User: Which surface of the Lactococcus HNH endonuclease does this 94-residue minibinder cover?

Target: MKIIQGVHVNGTDKNKRYWKVPDHLKDIKLKKGQEAVVHTENGLGRVRITHVTNSKDGFIYYTREGGKRLRTEVTQEVVMFYERDNQAN

Starting binder: SVNLENGTKSSPSFRALSRIARGISRAYRAIMARRGLDAVRRLLERLLRELDRVEREIARDPEMPEEERRVLRAVVAKLRAVARRFLGMVARLQ

Co-folded model of the target and the binder:
């Protein structure tokens, strides 16, 4: 499944987080710097896309400082993609 | 704190559109599974009516920043287009 990494555009959370790309959006060409509307626990969020990747099992695997292997489940989905310009309105 | 997910807007319009978007995604999964197509059609029609209501609320809110209004209207337009596309898929399967 396709996964995006992004950072919230306006807000207090500066961490990079992950969202699944639902199947009905899978054919959209994704670029870094593009924006997305995503699901969050409290509604919708705006994020700037920093990375695009894939996952076979819905998890993102990474290594923390010190070599510890960790994983996080990607549970929330992208709602839509748009470009930040006058035509993306 | 309003943004427990940090950076999330918690306005009523943002929450309503999130619920509608989740409903549209559920409809898609049901279409792909060929399950309950009559119920899926009714759900999509209801969600389209809800989108019309939310659009009116967005348009008449004098306190909403113009950038936020523009983003929310883009979300409404996108969700409407997707819901209509899925209605077409249901019609073709029936």
């Amino acid at each position: 499944m396709k996964i995006i990494q992004g950072v919230h555009v306006n807000g207090t959370d500066k961490n990079k987080r992950y969202w699944k790309v639902p199947d009905h959006l899978k054919d959209i060409k994704l670029k870094k710097g593009q924006e997305a509307v995503v699901h969050t626990e409290n509604g919708l969020g705006r994020v700037r896309i920093t990375h695009v990747t894939n996952s076979k099992d819905g998890f993102i695997y990474y290594t923390r400082e010190g070599g510890k292997r960790l994983r996080t489940e990607v549970t929330q989905e992208v709602v839509m993609f748009y470009e930040r310009d006058n035509q993306a309105n | 704190s309003v943004n427990l997910e940090n950076g999330t807007k918690s306005s009523p319009s943002f929450r309503a559109l999130s619920r509608i978007a989740r409903g549209i995604s559920r409809a898609y999964r049901a279409i792909m599974a060929r399950r309950g197509l009559d119920a899926v059609r009714r759900l999509l029609e209801r969600l389209l009516r809800e989108l019309d209501r939310v659009e009116r609320e967005i348009a008449r809110d004098p306190e909403m920043p113009e950038e936020e209004r523009r983003v929310l209207r883009a979300v409404v337009a996108k969700l409407r287009a997707v819901a209509r596309r899925f209605l077409g898929m249901v019609a073709r399967l029936q």

Reply: It covers a patch of strands bearing the target's hydrophobic Val37, Leu44, Val79 and Met80, along with the more polar His24, His39, Arg46 and Gln76. The binder meets this surface with its first and third helices and its N-terminal loop. All structures and binding changes here come from computer prediction, not laboratory measurement.

User: With the starting binder as the running best, what does p.Asn6Lys do?

Reply: Predicted binding is essentially unchanged. Asn6, in the binder's loop, only grazes the target's His8, Asp13 and Arg17, and lysine finds no lasting partner, so little seems at stake. The replacement is not kept.

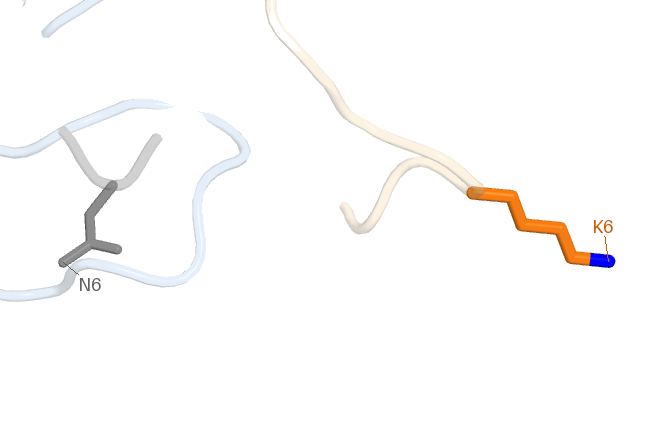
The p.Asn6Lys site, with the old binder overlaid on the new pose, the old side chain gray and the new orange; target residues, blue in close-ups, are too distant to appear. The close-ups each come from a single predicted structure, whose polar contacts are dashed; a bond that most other predictions lack is treated as absent in the text.

User: What about p.Ala74Tyr with p.Phe86Ala?

Reply: This variant underperforms in silico. In the binder's third helix, Ala74 lightly touches target Met80, while Phe86 rests against target His24. The variant cannot be placed confidently, so its contacts are unknown. Added bulk at 74, the missing ring at 86, or both could be responsible.

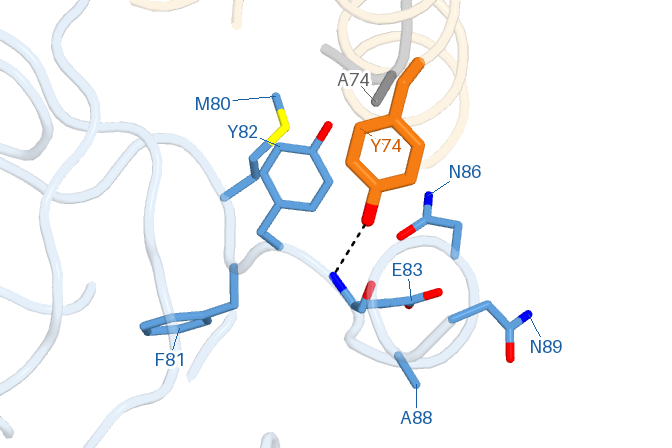
The p.Ala74Tyr site, with target residues including Met80, Phe81 and Tyr82.

User: How does p.Arg22Ala fare?

Reply: It is predicted to diminish binding. Arg22, on the binder's first helix, lies against target His39 and hydrogen-bonds to target Gln76. No reliable arrangement emerges with alanine, whose methyl group is probably too short for the packing and cannot supply that hydrogen bond.

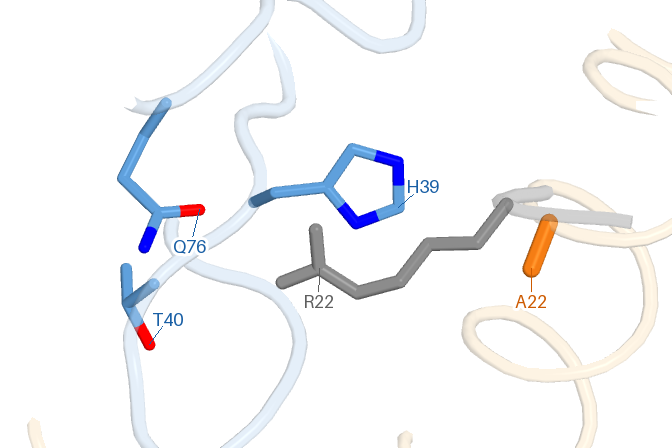
The p.Arg22Ala site, with target His39, Thr40 and Gln76.

User: And p.Lys78Leu, in the third helix?

Reply: It underperforms the running best in silico. Binder Lys78 presses against target Met80, and with leucine the binding mode becomes uncertain. Lysine's long, flexible hydrocarbon stem may fit beside methionine in a way that a branched side chain cannot, even a more hydrophobic one.

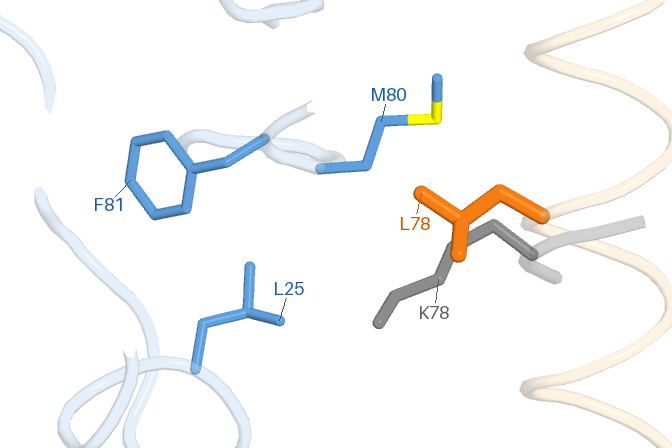
The p.Lys78Leu site, with target Leu25, Met80 and Phe81.

User: What happens with p.Leu17Asp and p.Ser18Ile together?

Reply: They are predicted to diminish binding sharply. On the binder's first helix, Leu17 brushes target Leu44, while Ser18 hydrogen-bonds to target His39 and fits against Gly43 and Leu44. The variant has no dependable placement. Aspartate brings charge near a hydrophobic patch and isoleucine trades a hydroxyl for bulk, so either could do harm.

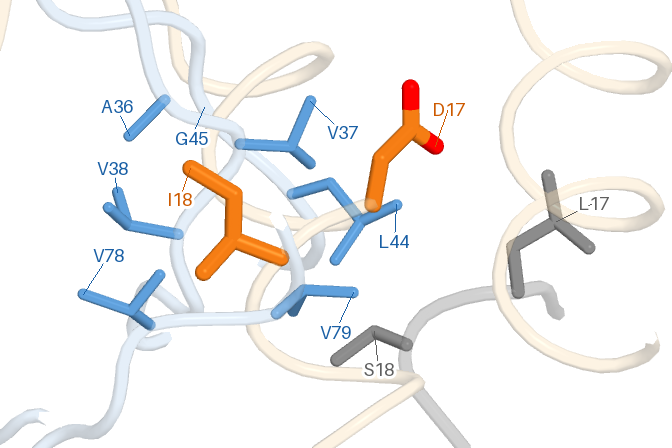
The p.Ser18Ile and p.Leu17Asp sites, overlaid on the earlier pose, with target residues including Val37, Leu44 and Val79.

User: How about p.Glu5Lys with p.Phe14Tyr?

Reply: The pair performs about as well as the running best in silico and is not kept. Binder Glu5 skims target His8 and Asp13, whereas Lys5 makes backbone hydrogen bonds with target Thr12 and Asp13. On the first helix, Tyr14 covers target Leu44 as Phe14 does. The added hydrogen bonds bring no evident net benefit.

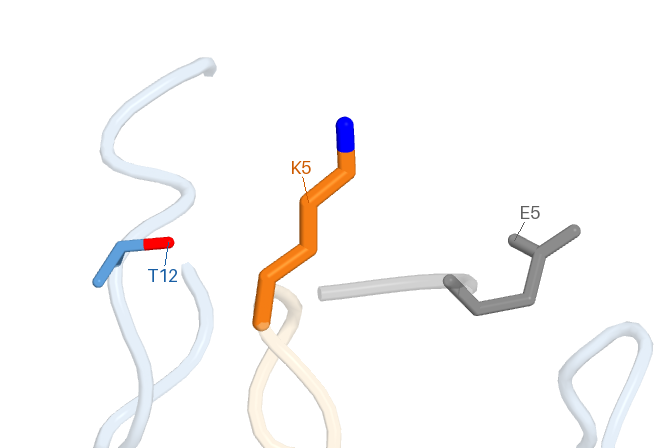
The p.Glu5Lys site, with target Thr12 and the old binder overlaid on the new pose.

User: What does p.Glu5Asn do?

Reply: It leaves predicted binding about level. Binder Glu5's faint contacts with target His8 and Asp13 give way to similarly faint ones with His8, Gly45 and Arg46. Acidic, basic and neutral residues all appear tolerated at this loop position.

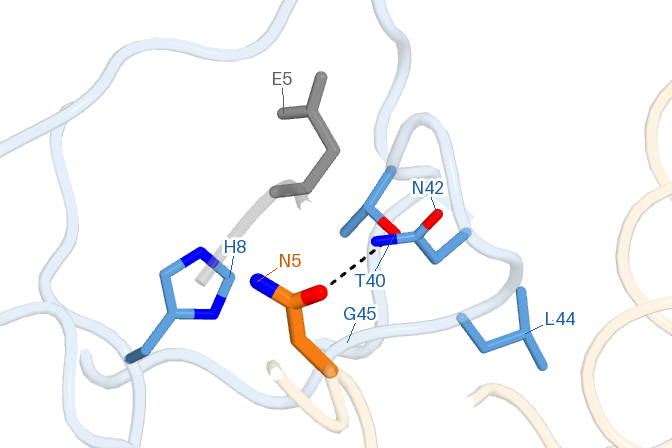
The p.Glu5Asn site, with the old binder overlaid on the new pose and target residues including His8, Leu44 and Gly45.

User: And p.Ser25Glu combined with p.Lys78Val?

Reply: The combination underperforms in silico. Ser25, on the binder's first helix, sits at the edge of target His24 and Glu77, and Lys78 meets target Met80. The variant's geometry is unresolved. Glutamate might repel Glu77 and valine might fall short of Met80, but the effects cannot be separated.

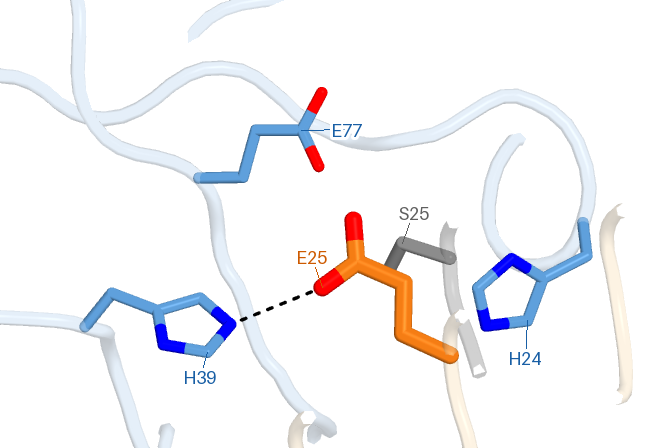
The p.Ser25Glu site, with target His24, His39 and Glu77.

User: What about p.Leu4Lys with p.Ser25Val?

Reply: This pair is predicted to diminish binding. Leu4, in the binder's loop, has no consistent target partner, and Ser25 only just reaches target His24 and Glu77. With so little to lose and no trustworthy model of the new complex, the contacts do not explain the result.

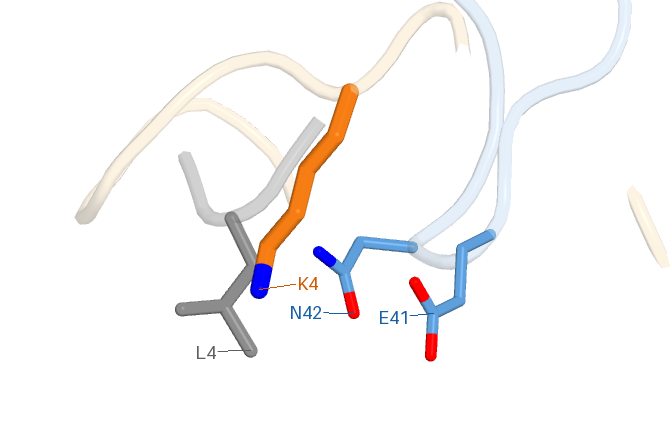
The p.Leu4Lys site, overlaid on the earlier pose, with target Glu41 and Asn42.

User: How does p.Val75Gly compare?

Reply: It underperforms by a wide margin in silico. Val75, on the binder's third helix, nestles against target Val37 and Met80, and the glycine variant finds no convincing position. Removing the side chain probably leaves that hydrophobic patch uncovered, and glycine may also loosen the helix.

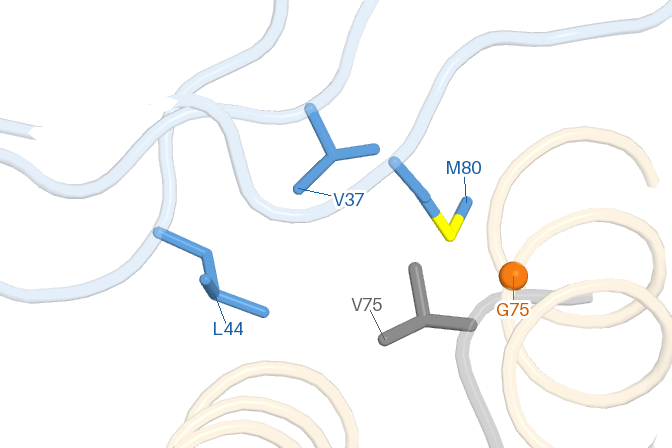
The p.Val75Gly site, with target Val37, Leu44 and Met80.

User: What happens with p.Arg15Lys and p.Val82Tyr?

Reply: This variant far outperforms the starting binder in silico and becomes the running best, carrying both replacements forward. On the first helix, Arg15 grazes target Asn42 and Gly43, whereas Lys15 settles against Asn42. On the third, Val82 scarcely reaches target His24, whereas binder Tyr82 lies against both His24 and Leu25.

Elsewhere, binder Arg29 gains a salt bridge to target Glu77, and binder Val71 loses contact with target Arg46. The larger ring plausibly fills space that valine leaves open, though neither replacement can be credited alone.

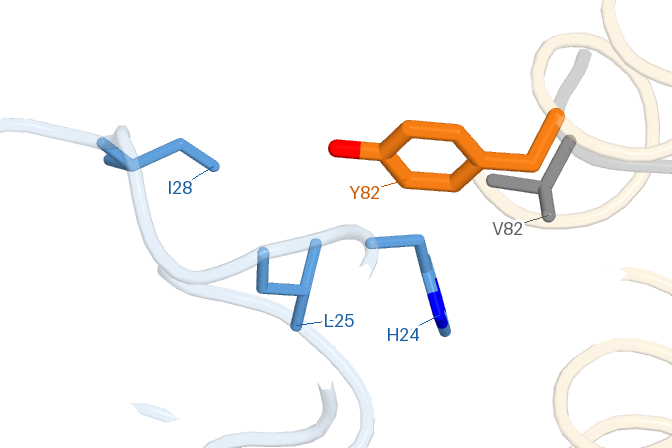
The p.Val82Tyr site, with target His24, Leu25 and Ile28.

User: On that background, what do p.Ser10Val and p.Lys15Tyr do?

Reply: Together they are predicted to diminish binding. In the binder's loop, Val10 meets target Asn42 more fully than serine does, while Tyr15 retains lysine's contact with the same residue. Binder Val71 also returns to target Arg46. These contacts do not account for the decline, although polar Asn42 may be a poor match for more hydrophobic neighbours.

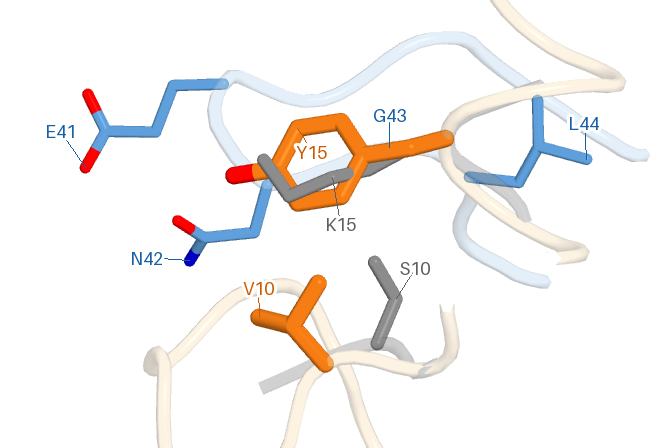
The p.Lys15Tyr and p.Ser10Val sites, with target Glu41, Asn42, Gly43 and Leu44.

User: And p.Phe14Trp?

Reply: In silico, it underperforms severely. Tryptophan still contacts target Leu44, as phenylalanine does, but the binder shifts. Its Thr8 and Val71 pick up target Gly43 and Arg46, respectively, while its Arg29 loses the salt bridge to target Glu77. Since tyrosine is tolerated in an earlier pair, the site seems to accommodate a single ring better than a fused double ring.

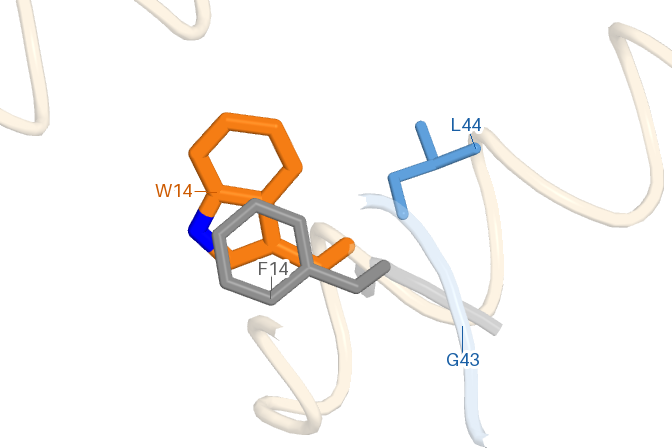
The p.Phe14Trp site, with target Gly43 and Leu44.

User: How about p.Ser10Val with p.Val75Asn?

Reply: They are predicted to diminish binding greatly. Binder Ser10 lightly touches target Asn42 and Val75 covers target Val37 and Met80, but the variant's contacts cannot be assigned reliably. A polar amide probably suits that hydrophobic patch poorly, consistent with the glycine result, although p.Ser10Val may contribute.

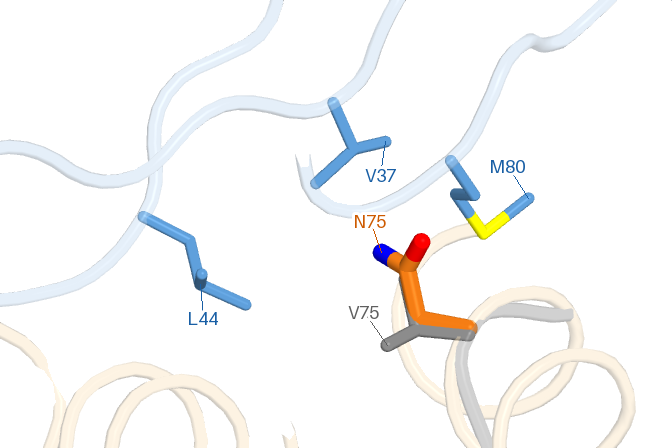
The p.Val75Asn site, overlaid on the earlier pose, with target Val37, Leu44 and Met80.

User: What does p.Ser25Ile do alone?

Reply: It markedly underperforms the running best in silico. Binder Ser25 only skirts target Pro22, His24 and Glu77, while isoleucine presses against Pro22 and Glu77. Closer contact can carry a cost: a branched hydrocarbon may screen the carboxylate from water without offering a hydrogen bond in return.

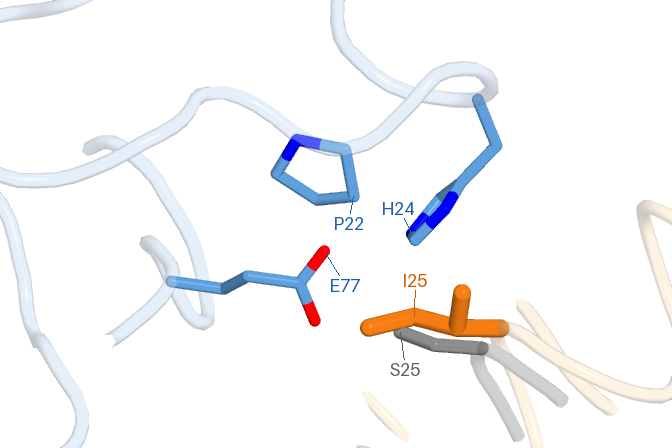
The p.Ser25Ile site, with target Pro22, His24 and Glu77.

User: And p.Lys9Tyr, in the loop?

Reply: This replacement is predicted to boost binding and joins the running best. Binder Lys9 has no stable partner, but Tyr9 hydrogen-bonds to target Asn10, lies against target Leu44 and pairs with it backbone to backbone. Binder Leu4 and Glu5 also gain backbone hydrogen bonds to target Thr12, and binder Ser10 settles against target Asn42. Tyrosine's mix of ring and hydroxyl may anchor the loop so that its neighbours can engage.

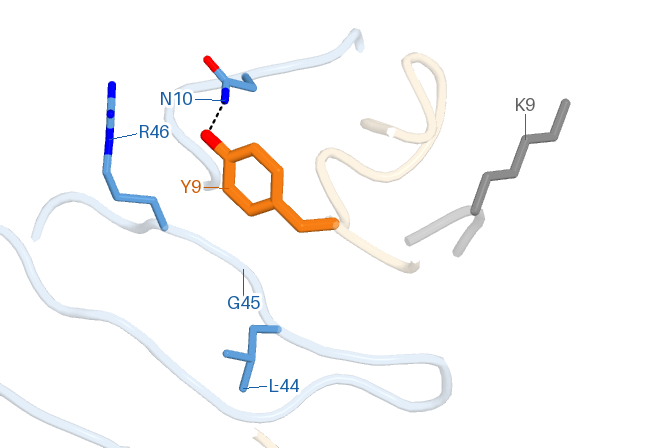
The p.Lys9Tyr site, with the old binder overlaid on the new pose and target Asn10, Leu44, Gly45 and Arg46.

User: How does p.Ser25Lys fare?

Reply: It makes no appreciable difference in silico, so serine stays. In the running best, Ser25 now hydrogen-bonds to target Glu77. Lysine forms a salt bridge there and lies along target Pro22 and His24, but binder Arg29 loses its own bridge to Glu77 and binder Lys15 leaves target Asn42. The gains and losses appear to cancel.

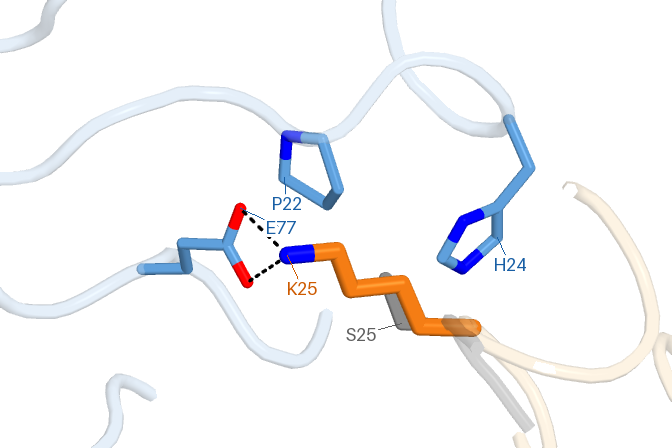
The p.Ser25Lys site, with target Pro22, His24 and Glu77.

User: Which design is best overall?

Reply: The variant carrying p.Lys9Tyr, p.Arg15Lys and p.Val82Tyr. It far outperforms the starting binder in silico, and its interface is modelled with confidence.

Its sequence: SVNLENGTYSSPSFKALSRIARGISRAYRAIMARRGLDAVRRLLERLLRELDRVEREIARDPEMPEEERRVLRAVVAKLRAYARRFLGMVARLQ

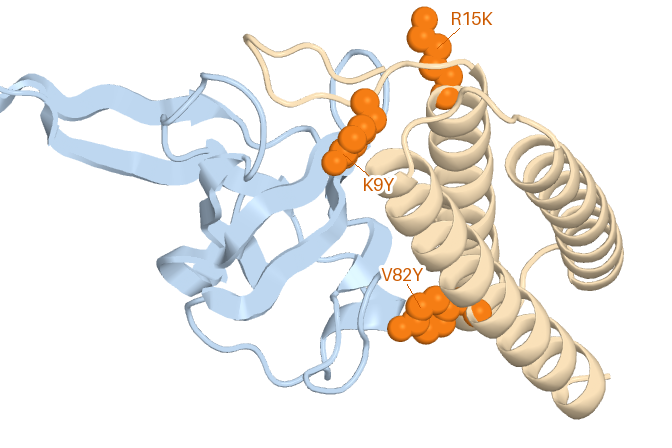
The whole final complex, with the target pale blue, the binder pale orange and side chains that differ from the start as orange spheres.

User: So what does this target want from a binder?

Reply: The predictions favor closely fitted hydrophobic cover for the target's Val37, Leu44 and Met80, supplied by the binder's Val75, a single aromatic ring at 14 and the long stem of Lys78. They also favor binder Tyr9, which ties the loop to target Asn10 and Leu44, and binder Arg22, which reaches target His39 and Gln76.

Evidence from paired replacements supports binder Tyr82 and Phe86 around target His24, binder Lys15 beside target Asn42, and the small, polar binder Ser18 at target His39. Near target Glu77, serine or lysine suits binder position 25, while binder positions 5 and 6 appear permissive.

The predictions argue against glycine at binder position 75, tryptophan at 14, alanine at 22, leucine at 78 and isoleucine at 25. Less directly, they discourage asparagine at 75, valine at 10 or 78, and valine or glutamate at 25. They favor matching each side chain's size and polarity to its site over simply adding contacts.